Client: The target is a helix-turn-helix transcriptional regulator from the Terrabacteria group.

Target sequence: MVLNAKNPKNYNYIRTLREWRAYKKMDKKAVAKALCVSESTYTRMENAPHKISIGNAVVLSKLFGCDMKEINFFE

Starting minibinder sequence: NDALRVIDEDLLRQVLQAAIEFTELSPEGVLEDPTFARLQQASRRYVAVVERGEAATEAELREAKRNLRRALRELQRKIRRRRRAAQ

Structure prediction before any mutation:
């Protein structure tokens, strides 16, 4: 199998936190519960993802079943 | 210094990039890795100090940023060592 570095769809599969949550059909309450944070804390993460702790970033990738590079923390 | 009181977004992007690279090399036990944990702690402390606003002194801001840069360099060195060992 040949990896296609020129495939523009690879960029289209990188999703923001909000997009990953929508794709997994989870609401903010469900994600916040999985992270053991308040819903307001999770909302702040979605609004400023570059400030997310790297530990929370790892947990989010496991929650969404994706690699951390597949999350767009920079919108 | 006004620049000290604003989150250095480029630095935080470098921290996230290093975390991404580290998880690619060794996905198991990442959260328990002490170098990864020190970077997470330094990053949380940096953000917390900046978010104190005027309550944080310039010395506290400089120290938090210096500690974050140090922890970042330590993880980047570990990444380079692991890449070399994997070859």
């Amino acid at each position: 199998m040949v990896l296609n570095a020129k495939n523009p769809k690879n960029y289209n599969y990188i999703r923001t936190l909000r997009e990953w949550r929508a794709y997994k059909k989870m609401d903010k309450k469900a994600v916040a519960k999985a992270l053991c944070v308040s819903e307001s804390t999770y909302t702040r993460m979605e609004n400023a993802p570059h400030k997310i702790s790297i530990g929370n970033a790892v947990v989010l990738s496991k929650l969404f079943g994706c690699d951390m590079k597949e999350i767009n923390f920079f919108e | 210094n006004d620049a000290l009181r604003v989150i250095d977004e480029d630095l935080l992007r470098q921290v996230l990039q290093a975390a991404i690279e580290f998880t690619e090399l060794s996905p198991e036990g990442v959260l328990e890795d002490p170098t990864f944990a020190r970077l997470q702690q330094a990053s949380r402390r940096y953000v917390a100090v900046v978010e104190r606003g005027e309550a944080a002194t310039e010395a506290e801001l400089r120290e938090a940023k210096r500690n974050l840069r140090r922890a970042l360099r330590e993880l980047q060195r570990k990444i380079r060592r692991r890449r070399r060992a994997a070859q």

Consultant: All structures and effects on binding here are computed rather than measured, and reflect how a structure prediction model judges the interface.

Client: What does the binder mutation Leu16His do?

Consultant: Computed binding goes up sharply. Leu16, in the binder's first helix, rests against the target's Phe73 and Phe74. Histidine keeps that packing, reaches target Ile54 and hydrogen-bonds to the backbone of target Ile52. Binder Gln40 also gains a hydrogen bond to the backbone of target Gly55. A flat ring with polar nitrogens probably suits a site where hydrophobic side chains sit beside exposed backbone. This variant becomes the parent, the design on which the next step builds.

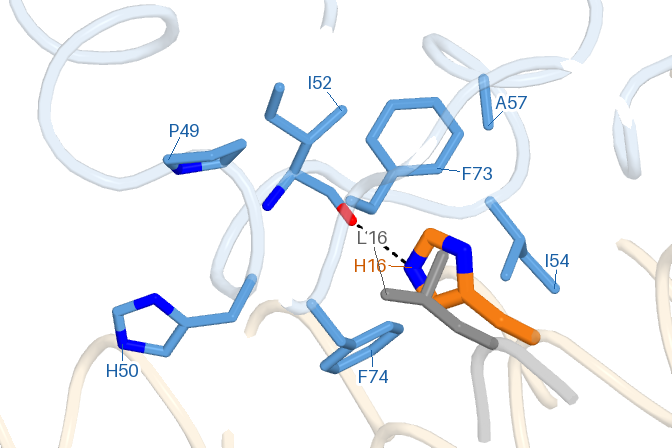
Leu16His, with the old side chain in gray, the new one in orange and target residues, including Ile52, Ile54, Phe73 and Phe74, in blue. Each close-up shows one of several predicted models, with close polar atoms joined by dashes; the text counts only contacts that most of the models share.

Client: What about Leu12Lys, a turn earlier in that helix?

Consultant: It scores far below the parent. Leu12 lies against target Phe74 in the parent, and a charged lysine is plausibly a poor replacement beside that ring. The variant cannot be placed reliably on the target, so its contacts are unknown. Leu12 stays.

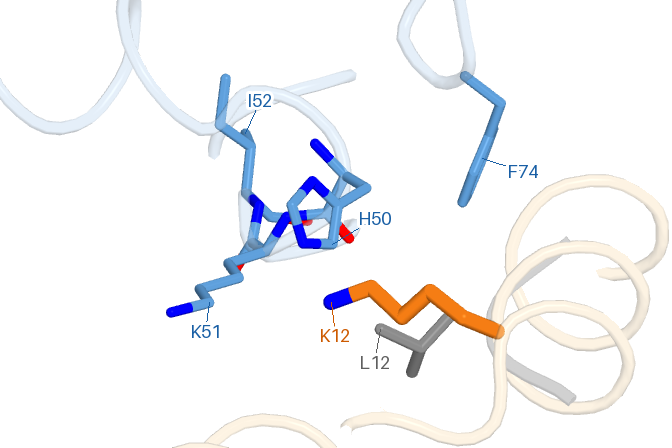
Leu12Lys, laid onto the parent's pose, with target His50, Lys51, Ile52 and Phe74.

Client: How does Ala19Gly fare?

Consultant: The predicted effect is strongly negative. Ala19, in the first helix, touches target Ile54 with its methyl group. Glycine removes that group and tends to loosen helices. Either could matter, but there is no trustworthy bound structure to inspect. The parent keeps alanine.

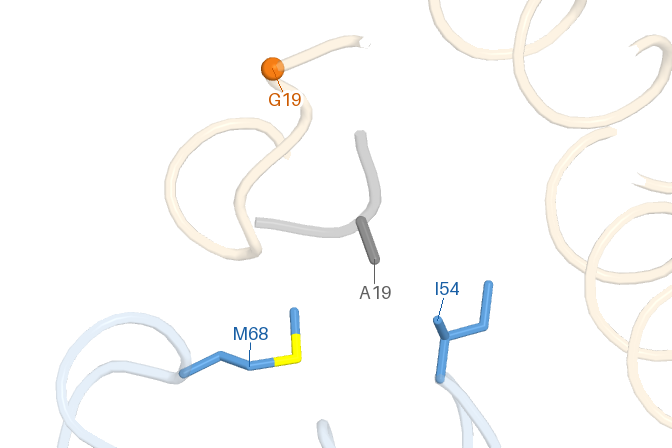
Ala19Gly, superimposed on the parent's pose, with target Ile54 and Met68.

Client: And Ser43Gln, in the binder's second helix?

Consultant: This variant is expected to be a stronger binder. Serine has no consistent contact with the target. The longer glutamine lies against target Ser53 and hydrogen-bonds to the backbone of Ile52 and Ile54 on either side. An amide can both donate and accept hydrogen bonds, which likely suits this open stretch of main chain. Ser43Gln joins Leu16His in the parent.

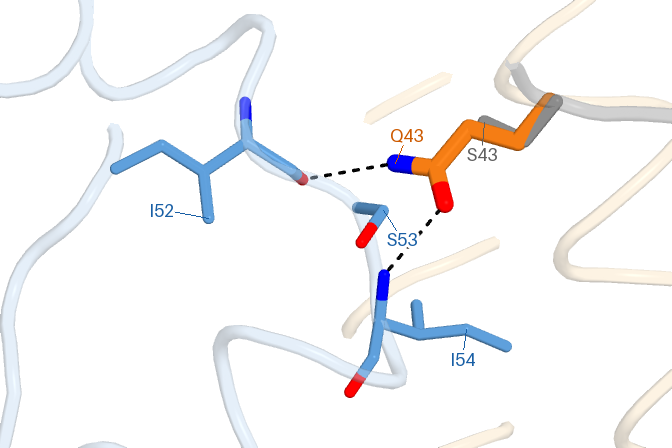
Ser43Gln beside target Ile52, Ser53 and Ile54.

Client: What happens with Gln40Met?

Consultant: Computed binding is essentially unchanged. Gln40, in the second helix, touches target Ser53 and Ile54 and hydrogen-bonds to Ser53 and the Gly55 backbone. Methionine gives up those bonds and settles against Ile54 and Gly55. Either the bonds add little or nonpolar packing compensates. The mutation is not carried forward.

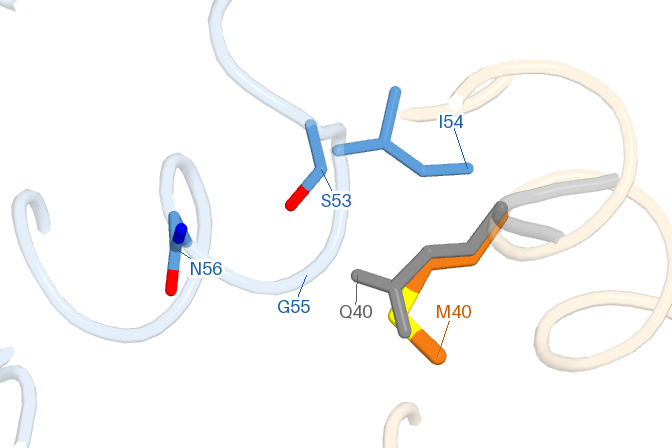
Gln40Met with target Ser53, Ile54, Gly55 and Asn56.

Client: And Gln40Glu at the same position?

Consultant: It scores level with the parent. Glutamate has nearly the shape of glutamine, retains the hydrogen bonds to target Ser53 and the Gly55 backbone, and packs along Ser53 through Gly55. The negative charge seems tolerated without benefit, so Gln40 remains.

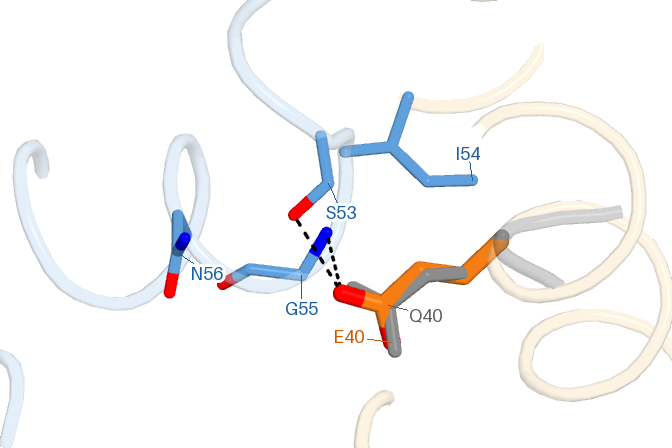
Gln40Glu alongside target residues Ser53 through Asn56.

Client: The next step is His16Asp. How does it compare?

Consultant: Computed binding goes down steeply. In this parent, His16 bonds to the backbone of target Ile52 while nestling among Ile54, Met68, Phe73 and Phe74. Aspartate loses all of that and touches only target Met1, and binder Glu9 loses contact with target His50. A short, charged side chain is probably costly to bury here and cannot replace the ring's packing. His16 stays.

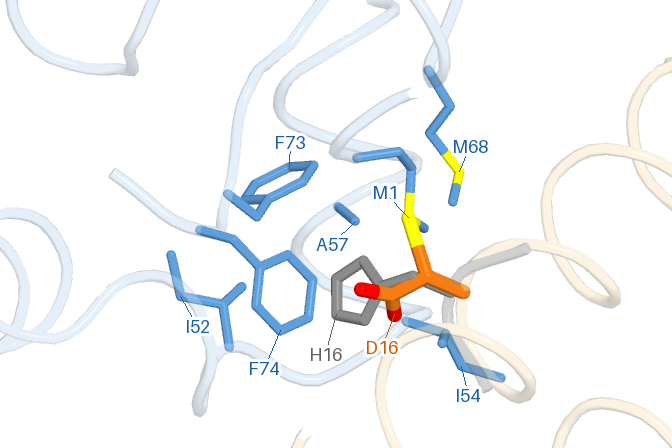
His16Asp with target Met1, Ile52, Ile54, Met68, Phe73 and Phe74.

Client: What does Ile7Met do?

Consultant: The predicted effect is neutral. Ile7, in the loop before the first helix, only grazes target His50 and Lys51. Methionine makes fuller contact with target Lys51, as does the binder's own Glu51. Extra packing against a flexible lysine may simply be worth little. The parent keeps Ile7.

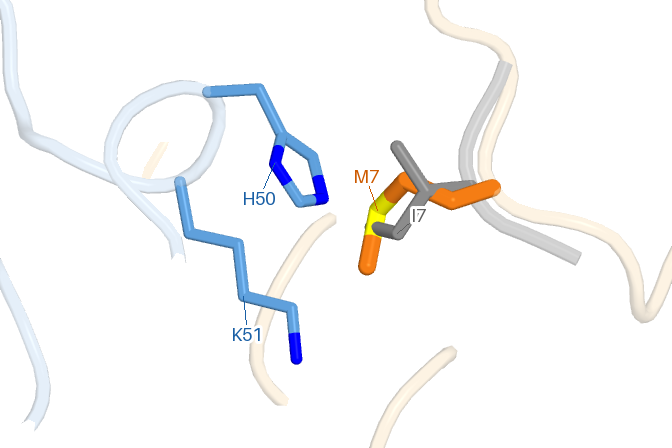
Ile7Met near target His50 and Lys51.

Client: How about Arg44Leu?

Consultant: It scores about the same as the parent. Arg44, in the second helix, both touches and hydrogen-bonds to target Ser53. Leucine preserves the touch without the bond, suggesting that neither this bond nor the positive charge contributes much. The parent is unchanged.

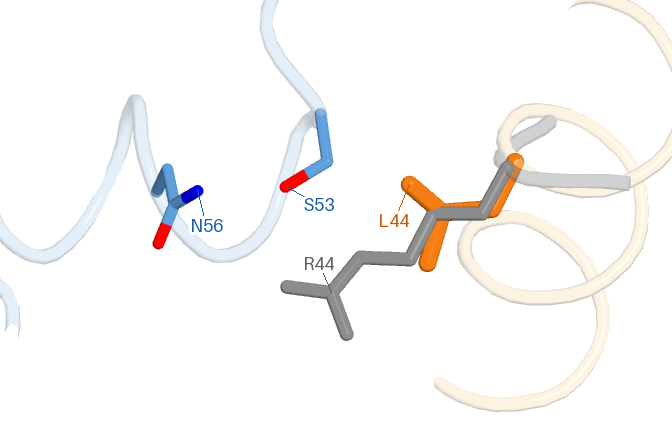
Arg44Leu with target Ser53 and Asn56.

Client: What comes of Gln40His?

Consultant: Computed binding holds steady. Histidine keeps glutamine's hydrogen bond to the backbone of target Gly55 and sits against Ile54 and Gly55, but it no longer engages Ser53. Binder Arg44 loses its bond to that serine too, which again suggests that bonding to the serine is dispensable. Gln40 is retained.

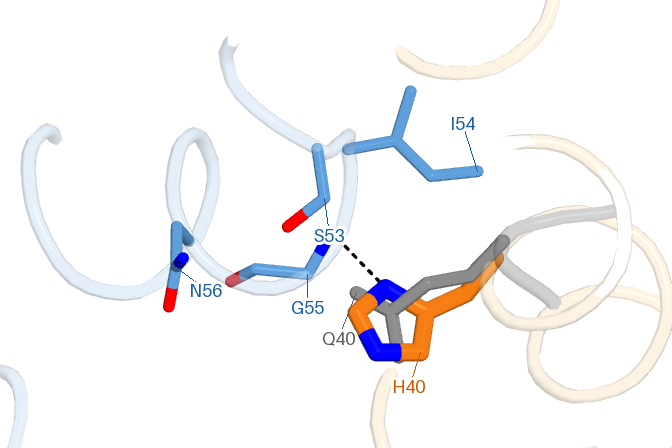
Gln40His next to target Ser53, Ile54, Gly55 and Asn56.

Client: And Leu31Val?

Consultant: It is expected to bind about as well as the parent. Leu31, in the loop between the first and second helices, covers Gly55 and Val58 on a target helix. The shorter valine reaches only Val58, and that hydrophobic contact appears to be enough. Leu31 stays.

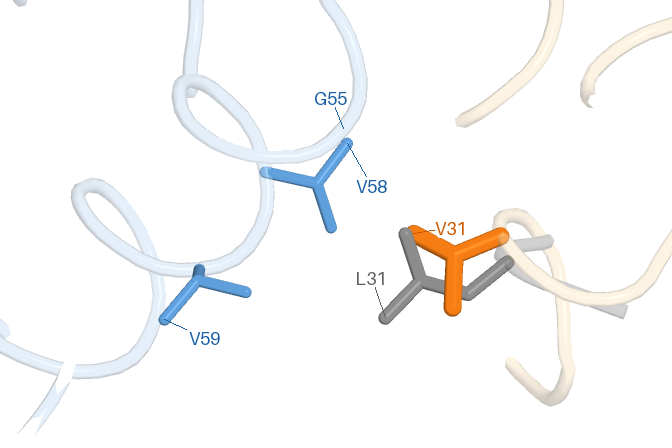
Leu31Val with target Gly55, Val58 and Val59.

Client: What is the result for His16Trp?

Consultant: It is expected to be a much weaker binder. Tryptophan keeps histidine's packing partners, target Ile54, Met68, Phe73 and Phe74, and also presses against Ile52 and Ala57. However, the hydrogen bond to the Ile52 backbone disappears, and binder Glu9 leaves target His50. The bulkier ring may crowd the site and be unable to aim its nitrogen at the backbone. Leucine, aspartate and tryptophan all lack that bond and fare far worse than histidine, so the site seems to want packing and the bond together. His16 is kept.

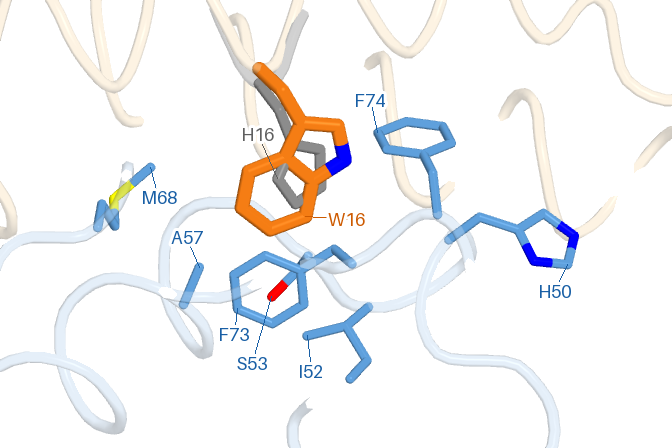
His16Trp among target Ile52, Ala57, Met68, Phe73 and Phe74.

Client: How does Pro27Tyr turn out?

Consultant: There is no appreciable predicted effect. Neither proline nor tyrosine makes a lasting target contact from this binder loop, which probably explains why such different side chains are interchangeable. The parent keeps proline.

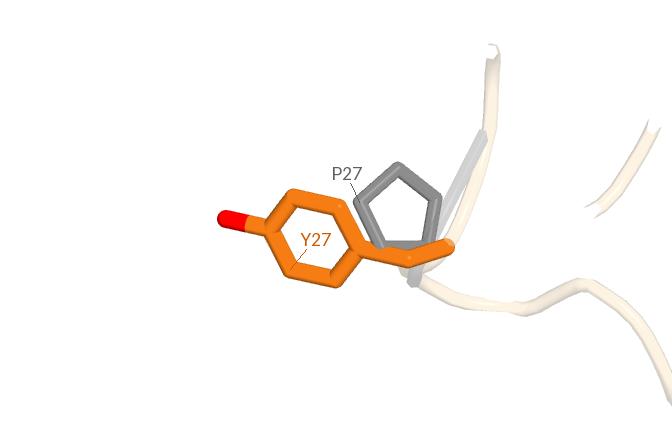
Pro27Tyr, with no target residue close enough to be drawn.

Client: What about Gln40Asp?

Consultant: It scores on a par with the parent. Though shorter than glutamine, aspartate still hydrogen-bonds to target Ser53 and the Gly55 backbone and touches Ile54. Elsewhere, binder Glu9 moves from target His50 to Phe74, and binder Val15 meets target Ile54. These shifts bring no net gain, and the mutation is left out.

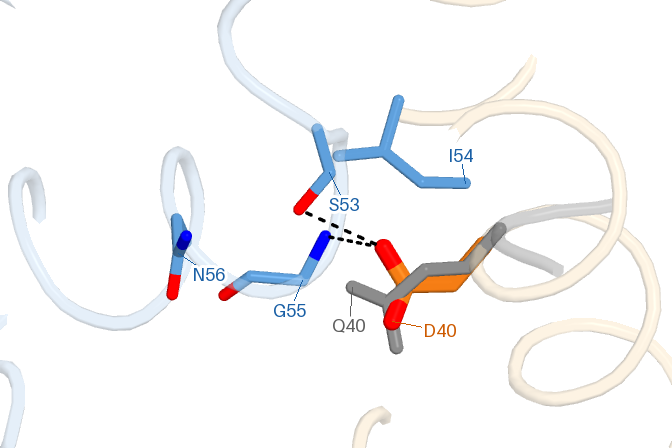
Gln40Asp beside target Ser53, Ile54, Gly55 and Asn56.

Client: The next step repeats Ala19Gly, now on the parent carrying Gln43. What happens?

Consultant: Computed binding goes down. Here alanine fits against target Ile54 and Met68, whereas glycine only brushes Met68. A new contact between binder Val30 and target Val58 does not make up the difference. The drop is smaller than before, perhaps because Gln43 helps hold the binder in place, but both steps favor alanine, and it stays.

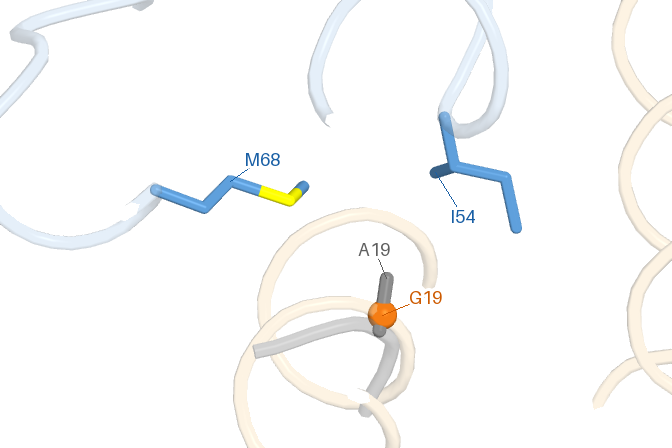
Ala19Gly with target Ile54 and Met68.

Client: And Arg44Ser?

Consultant: Computed binding stays about where it was. Serine loses arginine's hydrogen bond and hardly reaches target Ser53, while binder Glu9 loses its contact with target His50. Together with the leucine result, this suggests that binder position 44 bears little of the load. Arg44 remains.

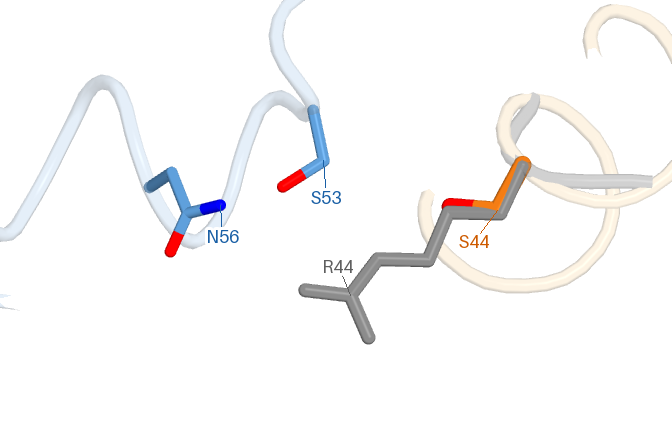
Arg44Ser near target Ser53 and Asn56.

Client: How does Gln40Ile compare?

Consultant: The predicted effect is neutral. Like methionine, isoleucine lies against target Ile54 and Gly55 without glutamine's hydrogen bonds. Binder Val15 gains contact with target Ile54, and binder Phe36 loses contact with target Gly55. Every residue tried at position 40 touches Ile54, which may be all this spot asks for. The parent keeps glutamine.

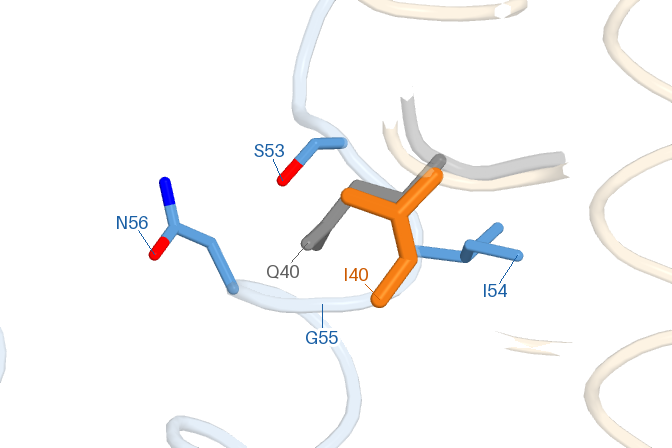
Gln40Ile with target residues Ser53 through Asn56.

Client: What does Arg13Asp do?

Consultant: It scores below the parent. Both side chains touch target Phe74 from the first helix, so that contact alone does not explain the decline. Binder His16 loses its packing against target Ile54, while binder Thr23 picks up target Met68. The helix may have shifted unfavorably, or the long arginine may be a better neighbor for an aromatic ring than a short acid is. Arg13 stays.

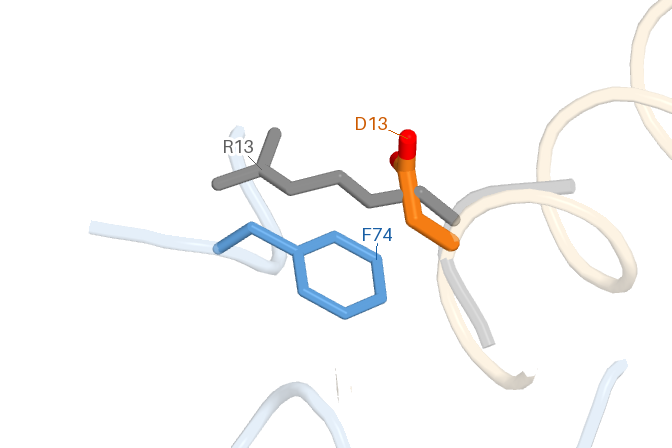
Arg13Asp beside target Phe74.

Client: And Gln14Glu, at the neighboring position?

Consultant: It is expected to bind much like the parent. Neither side chain holds a contact with the target, so the added charge presumably points away from the first helix's binding face. The mutation is not kept.

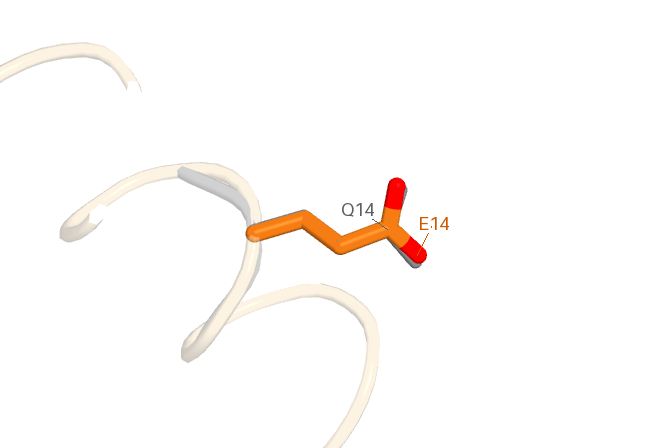
Gln14Glu, with no target residue near enough to show.

Client: Which design comes out best overall?

Consultant: The one carrying Leu16His and Ser43Gln. It scores far above the starting design, and its interface is predicted with confidence.

Its sequence is: NDALRVIDEDLLRQVHQAAIEFTELSPEGVLEDPTFARLQQAQRRYVAVVERGEAATEAELREAKRNLRRALRELQRKIRRRRRAAQ

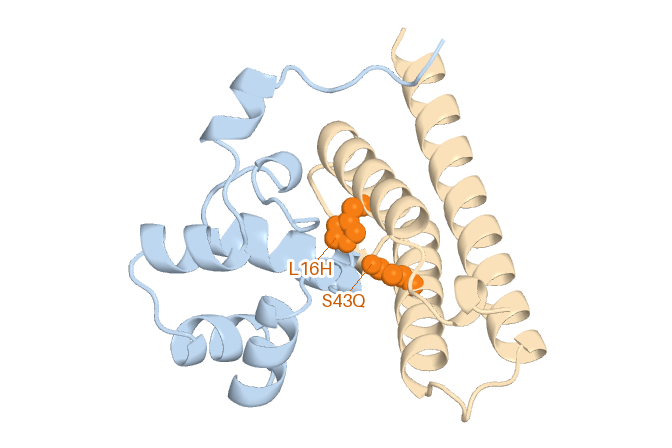
The whole final complex, with the target in pale blue, the binder in pale orange and the Leu16His and Ser43Gln side chains as orange spheres.

Client: So what does this target want from a binder?

Consultant: The predictions favor covering the target's hydrophobic patch of Ile54, Met68, Phe73 and Phe74 while hydrogen-bonding to the backbone beside it. At binder position 16, that means histidine, a compact ring that packs and also bonds to target Ile52. At position 43, it means glutamine, long enough to reach the backbone of target Ile52 and Ile54. On the binder's first helix, they also favor hydrophobic Leu12 and long Arg13 against target Phe74, and the methyl of Ala19 against target Ile54 and Met68.

Binder Ile20, Phe36 and Leu39 add modelled packing, and binder Glu24 and Glu51 form salt bridges with target Lys69 and Lys51 respectively, but no step tests their importance. Binder positions 7, 31, 40 and 44 accept the substitutions tried despite lying at the interface, as do 14 and 27 away from it, so a visible contact need not be an important one.

The changes to avoid in the binder, by these predictions, are leucine, aspartate or tryptophan at 16, lysine at 12, aspartate at 13 and glycine at 19.